The target is the small subunit of bacterial exodeoxyribonuclease VII.

Target sequence: MKEKESLASKIRKLEKIVDKLGQNPEIEEALELYETGVKTATSIRKYLESAQTKIRVLTADGEKTVEADKLGRKE

Starting nanobody, numbered sequentially rather than by an antibody scheme: EVQLVESGGGLVQAGDSLRLSCTASGRTAALVYLAWFRQAPGKEREFVSVIDLLGGTTDYADSVRGRFSISADSAKNTVYLQMNSLKPEDTAVYYCAVTRNPDYSLPIREDVYDHWGQGTQVTVSS

Predicted starting complex, target first:
């Protein structure tokens, strides 16, 4: 089971990649850094989407309570 | 391509310390993780330690935690494994391995690593 990387760690990783790209690497290394950067940015986006989904589930639990009240008043 | 060379192995007594080095050459800028694995005679290769070359975090197998320390010198493209309080059960061939795949956090599985050194022997006598 792989351990999930923290958001702060992912951001530090992306920052280091950007810094390395700014040091004018050879074209092949630049392409590898770019690929790693895209993967890291995608991982950050997925992390944020997962966190937003947990917030929506908590809100939906409250909304389900309201929906249950609504259903209990159903005509 | 990347090449890895381990060094620093040898024969020591129980309780001694050794420092292993793993020096990377070639296209090293996009390396993400470097890990040490070890293989004792007749056993499967097992994880020892890993460092995030970009983010700086580390992890260790429980059997070595508190005794081993992993660190990096990016100027020399070298990662060190400081092994203190060595025990006979630490006797093994030690391998360094790297991956460019950032999708895992401090990966401990050997199948994540795509480039391997040839290994250095560590022998700890009692």
């Amino acid at each position: 089971m792989k351990e999930k990387e923290s958001l702060a760690s992912k951001i530090r990783k992306l920052e280091k990649i950007v810094d390395k790209l700014g040091q004018n690497p050879e074209i092949e290394e630049a392409l590898e850094l770019y690929e790693t950067g895209v993967k890291t940015a995608t991982s950050i986006r997925k992390y944020l989407e997962s966190a937003q989904t947990k917030i929506r589930v908590l809100t939906a639990d409250g909304e389900k309570t309201v929906e249950a009240d609504k259903l209990g008043r159903k005509e | 391509e990347v090449q890895l060379v381990e060094s620093g192995g040898g024969l020591v007594q129980a309780g001694d310390s050794l420092r292993l080095s793993c020096t990377a050459s070639g296209r090293t800028a996009a390396l993400v993780y470097l890990a040490w694995f070890r293989q004792a005679p007749g056993k499967e290769r097992e994880f020892v330690s890993v460092i995030d070359l970009l983010g700086g975090t580390t992890d260790y197998a429980d059997s070595v935690r508190g005794r081993f320390s992993i660190s990096a010198d990016s100027a020399k493209n070298t990662v060190y494994l400081q092994m203190n309080s060595l025990k006979p059960e630490d006797t093994a061939v030690y391998y360094c391995a790297v991956t460019r795949n950032p999708d895992y956090s401090l990966p401990i599985r050997e199948d994540v690593y795509d480039h391997w050194g040839q290994g250095t022997q560590v022998t700890v006598s009692s």

All structures and changes in binding described here are computed predictions, and none has been confirmed by measurement.

The first trial changes Arg100 to Gln in the binder's CDR3. Predicted verdict: a loss. In the parent, the best design so far, Arg100 forms a salt bridge with the target's helical Glu32. The variant cannot be placed reliably on the target. Glutamine is polar but shorter and uncharged, so the charge pair probably helps anchor the loop.

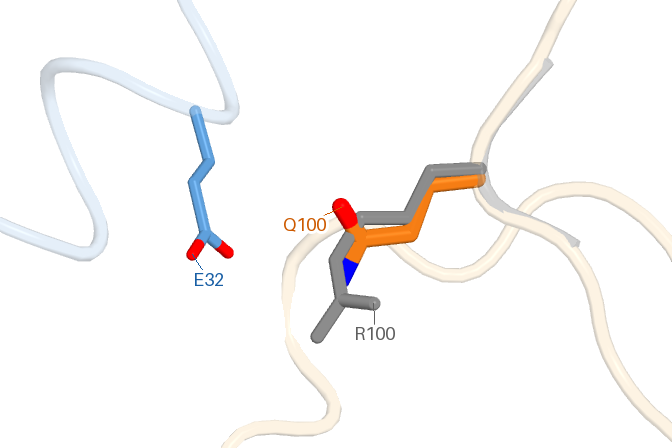
Arg100 to Gln beside the target's Glu32, with the old side chain gray, the new one orange and target residues blue. These views use one predicted model apiece and draw its polar contacts as dashes; the text counts only contacts that most of the models share.

The next trial combines Arg27 to Gln, Ala29 to Arg and Tyr33 to Arg in CDR1, and is classified as reducing predicted affinity. In the parent, Arg27 pairs with the target's Glu32, Ala29 nestles against its Glu29 and Leu33, and Tyr33 hydrogen-bonds to its Lys13. No dependable complex emerges. A lost salt bridge, crowding at position 29 or repulsion from that lysine could each contribute.

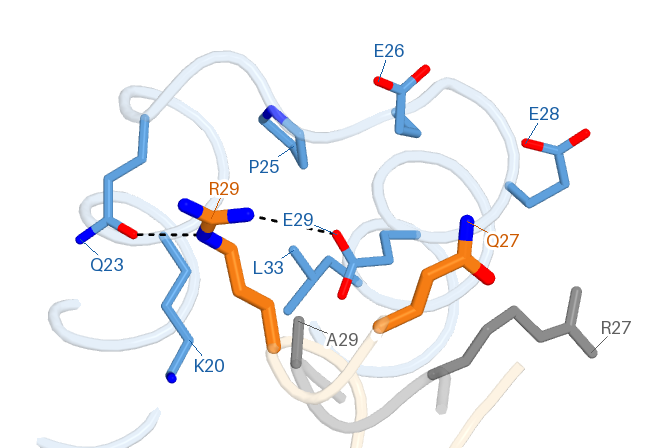
Ala29 to Arg and Arg27 to Gln, with target residues including Lys20, Glu28, Glu29 and Leu33.

A variant with Gly26 to Arg in CDR1, Leu54 to Phe in CDR2 and Tyr104 to Phe in CDR3 is predicted to lower affinity. The parent's Gly26 and Tyr104 only graze the target, whereas Leu54 lies against the target's Lys13, Lys16, Ile17 and Lys20. The variant's placement is uncertain. A rigid ring may fit that helical patch poorly, though this trial cannot single it out.

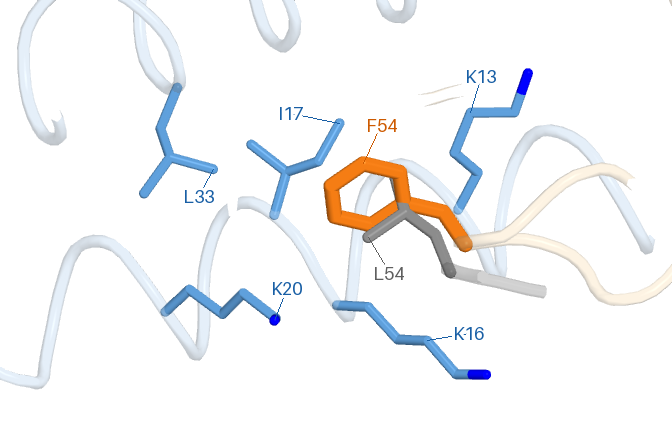
Leu54 to Phe among the target's Lys13, Lys16, Ile17, Lys20 and Leu33.

According to the model, Asp52 to Ser in CDR2 probably impairs recognition. The aspartate forms a salt bridge with the target's Lys13 but also sits near its like-charged Glu5. Serine removes both attraction and repulsion, and no convincing binding arrangement is found. The salt bridge seems to be worth more than the repulsion costs.

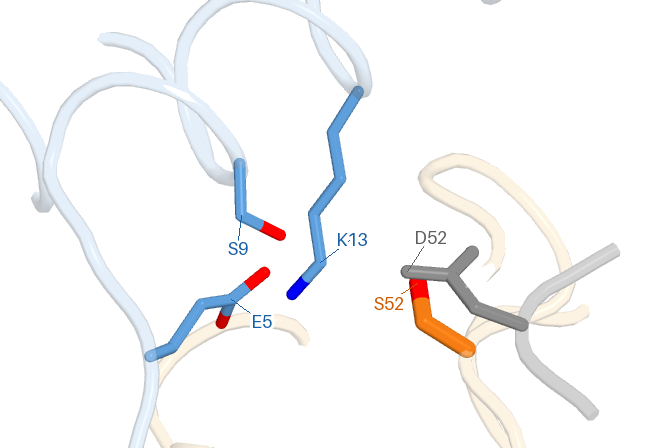
Asp52 to Ser near the target's Glu5, Ser9 and Lys13.

Next come Tyr33 to Lys in CDR1, Asp59 to Glu in CDR2 and Ser105 to Ala in CDR3. The computed verdict is a loss. In the parent, Tyr33 bonds to the target's Lys13, Ser105 rests on its Glu5, and Asp59 has no lasting contact. The variant finds no well-defined position. Both positive residues tried at binder position 33 could repel the target's lysine, but neither is tested alone.

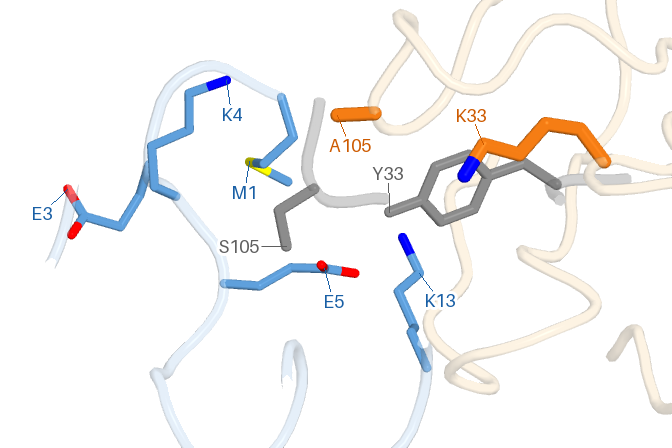
Ser105 to Ala and Tyr33 to Lys, with target residues including Glu5 and Lys13.

The trial of Thr28 to Val in CDR1, Thr57 to Leu in CDR2 and Tyr104 to Trp in CDR3 is classed as enhancing predicted affinity. Val28 keeps the hydrogen bond to the target's Glu29, which uses the binder's backbone and needs no threonine hydroxyl. Position 57 trades a faint touch on the target's Arg12 for one on Ser9. Position 104 stops brushing the target's Lys13 and has no persistent partner. These contacts do not explain the gain, and all three replacements enter the parent together.

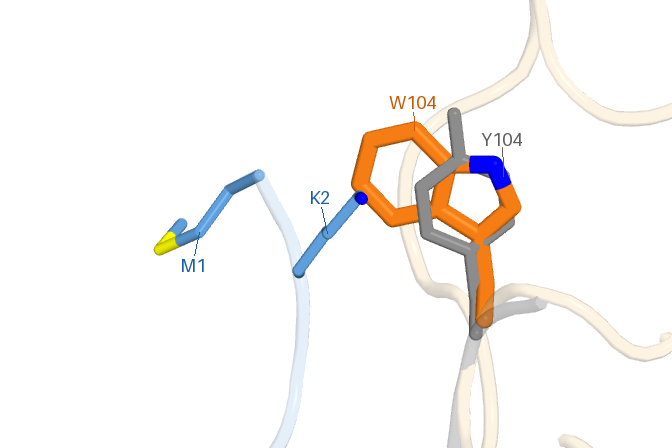
Tyr104 to Trp, shown with the target's Met1 and Lys2.

The CDR1 variant Val32 to Arg is expected to lower affinity sharply. Valine sits lightly against the target's Lys13 and Thr36, and with arginine the model settles on no clear complex. A long, positive side chain may be short of room here and repelled by the lysine.

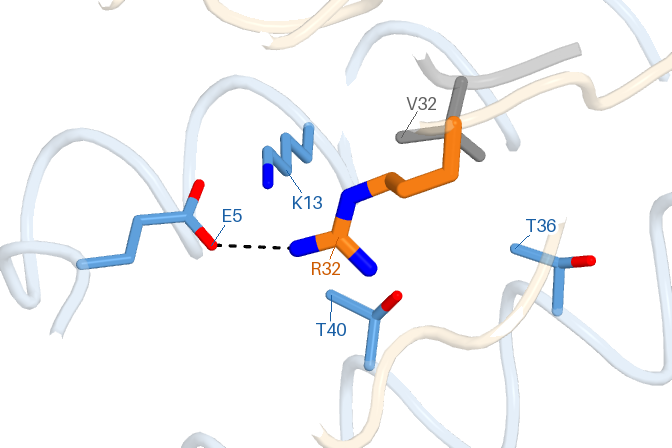
Val32 to Arg near the target's Glu5, Lys13, Thr36 and Thr40.

In the model, Ala30 to Val, also in CDR1, probably impairs recognition severely. The alanine fits against the target's Glu32 and Leu33, while the valine variant has no trustworthy placement. More hydrophobic surface helps only where there is space, and this helix face seems to leave none for a branched side chain.

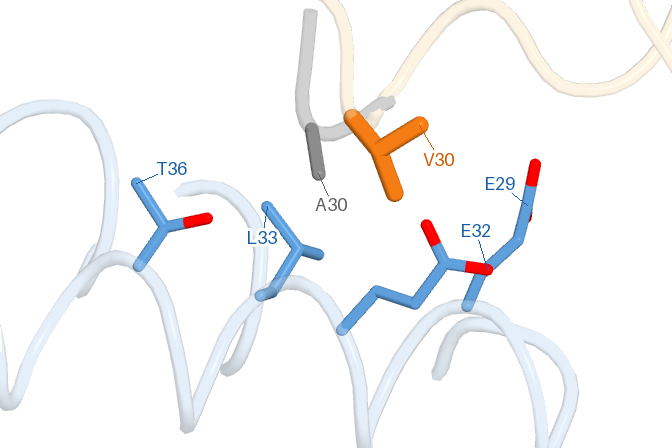
Ala30 to Val against the target's Glu29, Glu32, Leu33 and Thr36.

Val32 to Ile in CDR1 is tried with Trp104 to Asp and Leu106 to Ala in CDR3. Predicted verdict: a loss. Ile32 packs more fully than valine on the target's Lys13 and Thr36. Unlike the disengaged tryptophan, Asp104 forms a salt bridge with the target's Lys10 and a hydrogen bond with Ser43, but also approaches its negative Glu5. Position 106 remains out of steady contact. Elsewhere, the binder's Leu54 gains a backbone hydrogen bond to the target's Lys16, and its Asp59 meets the target's Met1. Repulsion and the cost of stripping water from a charge may outweigh these additions, but the cause is unresolved.

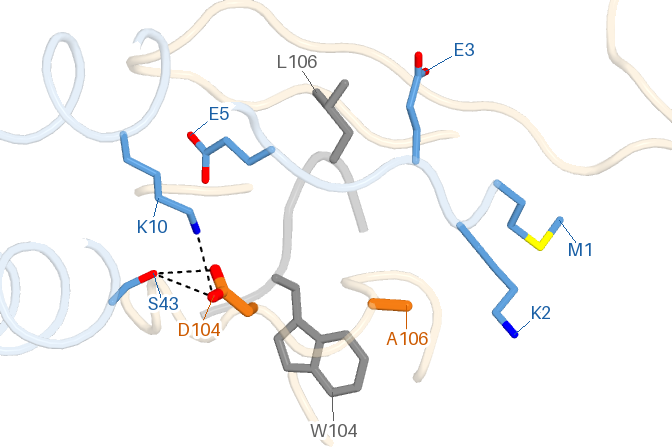
Trp104 to Asp and Leu106 to Ala, with target residues including Glu5, Lys10 and Ser43.

The CDR2 replacement Gly55 to Tyr is classified as strongly reducing predicted affinity. Glycine just skims the target's Arg12, and the tyrosine variant cannot be positioned with confidence. The large ring may collide with the helix or distort the binder's loop.

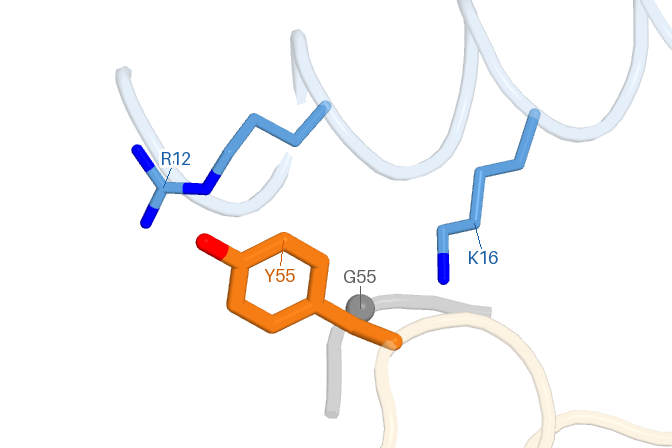
Gly55 to Tyr near the target's Arg12 and Lys16.

The neighboring variant Leu54 to Ala is computed to lower affinity greatly. Leucine covers the target's Ile17 and lies among Lys13, Lys16 and Lys20, whose hydrocarbon stems offer a nonpolar surface despite their charged tips. Alanine yields no reliable complex, probably because a methyl group cannot fill this patch.

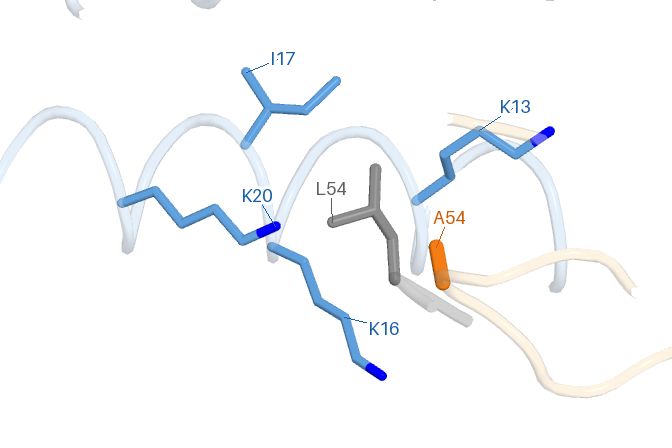
Leu54 to Ala facing the target's Lys13, Lys16, Ile17 and Lys20.

By the model's account, Gly55 to Ala in CDR2 probably enhances recognition. Alanine keeps the light contact with the target's Arg12 and adds one with Ser9. A methyl group may fill a small gap or steady the loop where tyrosine is too bulky. Ala55 is carried into the parent.

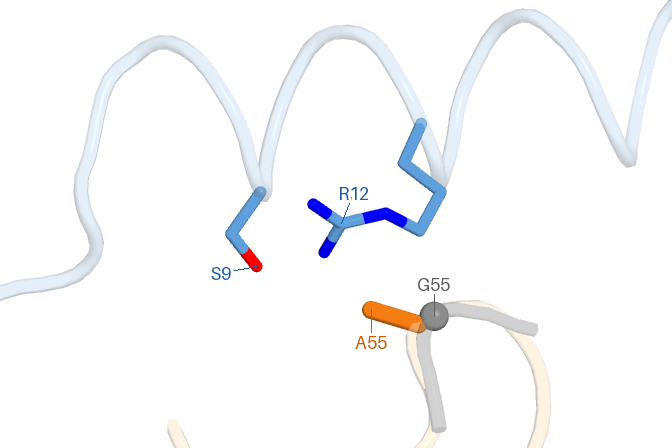
Gly55 to Ala beside the target's Ser9 and Arg12.

The next trial joins Ala29 to Ile and Ala30 to Phe in CDR1 with Pro102 to Tyr in CDR3. The computed verdict is a large loss. In the parent, both alanines touch the target's Leu33, the backbone of Ala29 bonds to the target's Lys20 and Glu29, and Pro102 rests on its Thr36 and Lys39. The variant has no credible placement. Every replacement adds bulk at a close contact, so crowding is plausible, although the blame cannot be divided.

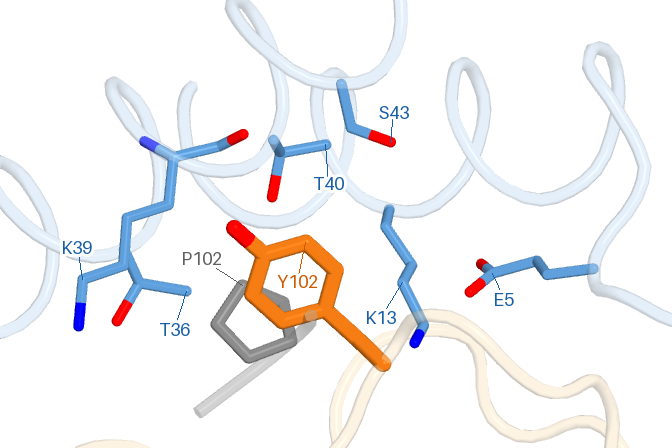
Pro102 to Tyr, with target residues including Thr36, Lys39 and Thr40.

Arg27 to Lys in CDR1, Asp59 to Met in CDR2 and Leu106 to Trp in CDR3 are together classed as greatly reducing predicted affinity. This parent's Arg27 forms salt bridges with the target's Glu28 and Glu32 and lies along Glu29, whereas lysine holds only Glu28. Met59 turns a faint contact with the target's Lys2 into packing, and Trp106, like leucine, only brushes that residue. The binder also loses the backbone bonds from Val28 and Ala29 to the target's Glu29 and the contact of Ser105 with the target's Glu5, while its own Glu1 nears the target's like-charged Glu28. Arginine's broad charged group may hold CDR1 in place better than lysine does, though the other replacements could contribute.

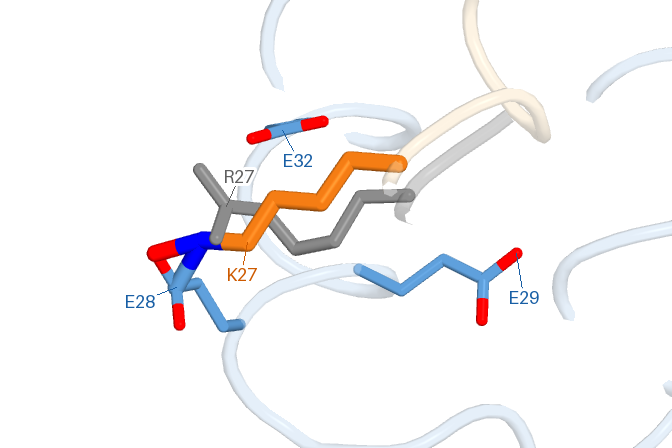
Arg27 to Lys beside the target's Glu28, Glu29 and Glu32.

The CDR2 variant Leu54 to Ile is predicted to lower affinity steeply. The parent's leucine contacts the target's Lys13, Lys16 and Ile17, and isoleucine gives no secure placement. The two are equal in size, but isoleucine branches nearer the backbone. Alongside the alanine and phenylalanine variants, this suggests that the site selects for shape as well as hydrophobicity.

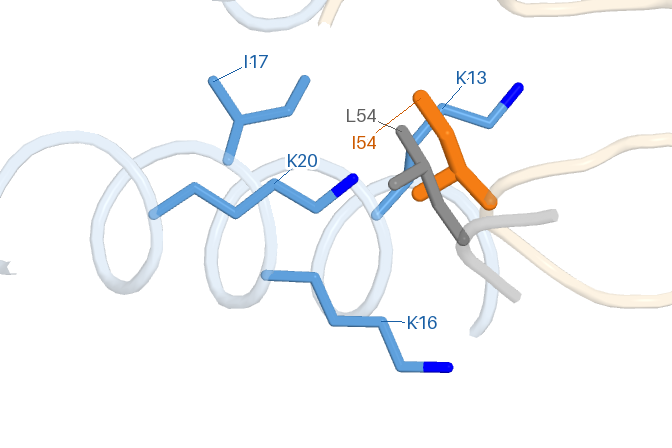
Leu54 to Ile among the target's Lys13, Lys16, Ile17 and Lys20.

The model indicates that Pro107 to Ala in CDR3 probably enhances recognition. Proline has no lasting contact, and alanine only grazes the target's Met1. The larger changes lie elsewhere: the binder's Leu57 now meets the target's Glu5, and in the framework Asp62 forms a salt bridge with the target's Lys2 while Arg65 lies against it. The binder's Ser105 leaves the target's Glu5, and Arg27 stops packing on the target's Glu32 but keeps their salt bridge. Removing proline's constraint may let CDR3 relax and accommodate the target's N-terminal loop. This replacement is kept.

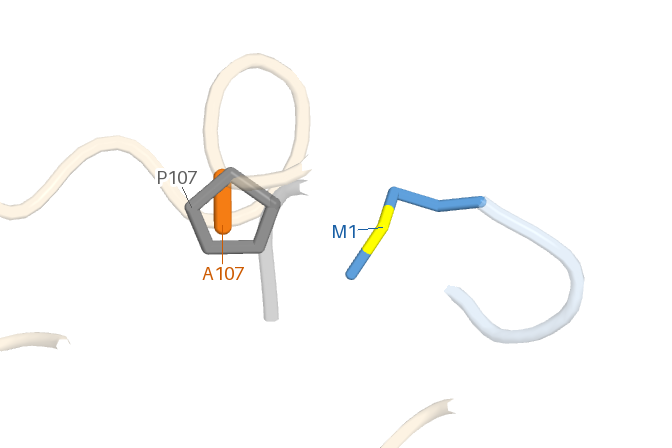
Pro107 to Ala near the target's Met1.

The best design overall carries Thr28 to Val, Gly55 to Ala, Thr57 to Leu, Tyr104 to Trp and Pro107 to Ala. It is predicted to bind far better than the start, with a confidently modelled interface.

Final sequence: EVQLVESGGGLVQAGDSLRLSCTASGRVAALVYLAWFRQAPGKEREFVSVIDLLAGLTDYADSVRGRFSISADSAKNTVYLQMNSLKPEDTAVYYCAVTRNPDWSLAIREDVYDHWGQGTQVTVSS

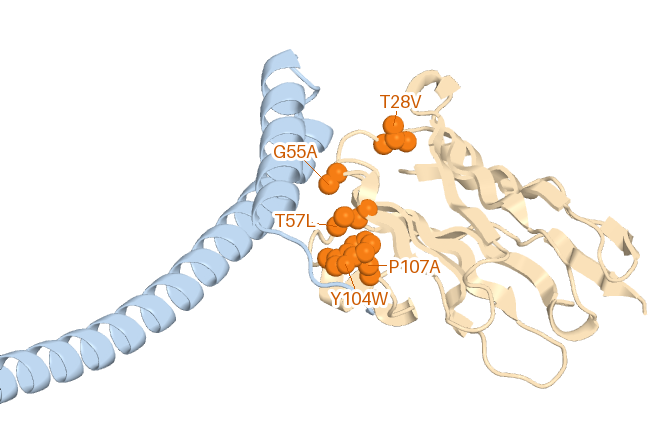
The whole final complex, with the target pale blue, the binder pale orange and side chains that differ from the start as orange spheres.

Against this target, the predictions favor matching charges on its helices: binder Arg27 and Arg100 for the acidic patch around Glu32, and binder Asp52, with the hydrogen-bonding Tyr33, for Lys13. They favor leucine at position 54 over the target's Ile17 and the lysine stems around it. Compact residues suit the close approaches, with alanines at 29 and 30 by the target's Leu33, alanine at 55 by its Ser9, and proline at 102 by its Thr36 and Lys39. The support for positions 27, 29, 33 and 102 comes from contacts and combined replacements, so it is less direct.

The target's N-terminal loop offers further grip, modelled in the final design through the binder's Leu57, Asp59, Asp62, Arg65, Trp104 and Ile108, and apparently helped by alanine at 107. The predictions disfavor removing the anchoring charges, placing positive side chains near the target's Lys13, adding bulk at binder positions 30 and 55 beyond alanine, and reshaping Leu54, even to its isomer.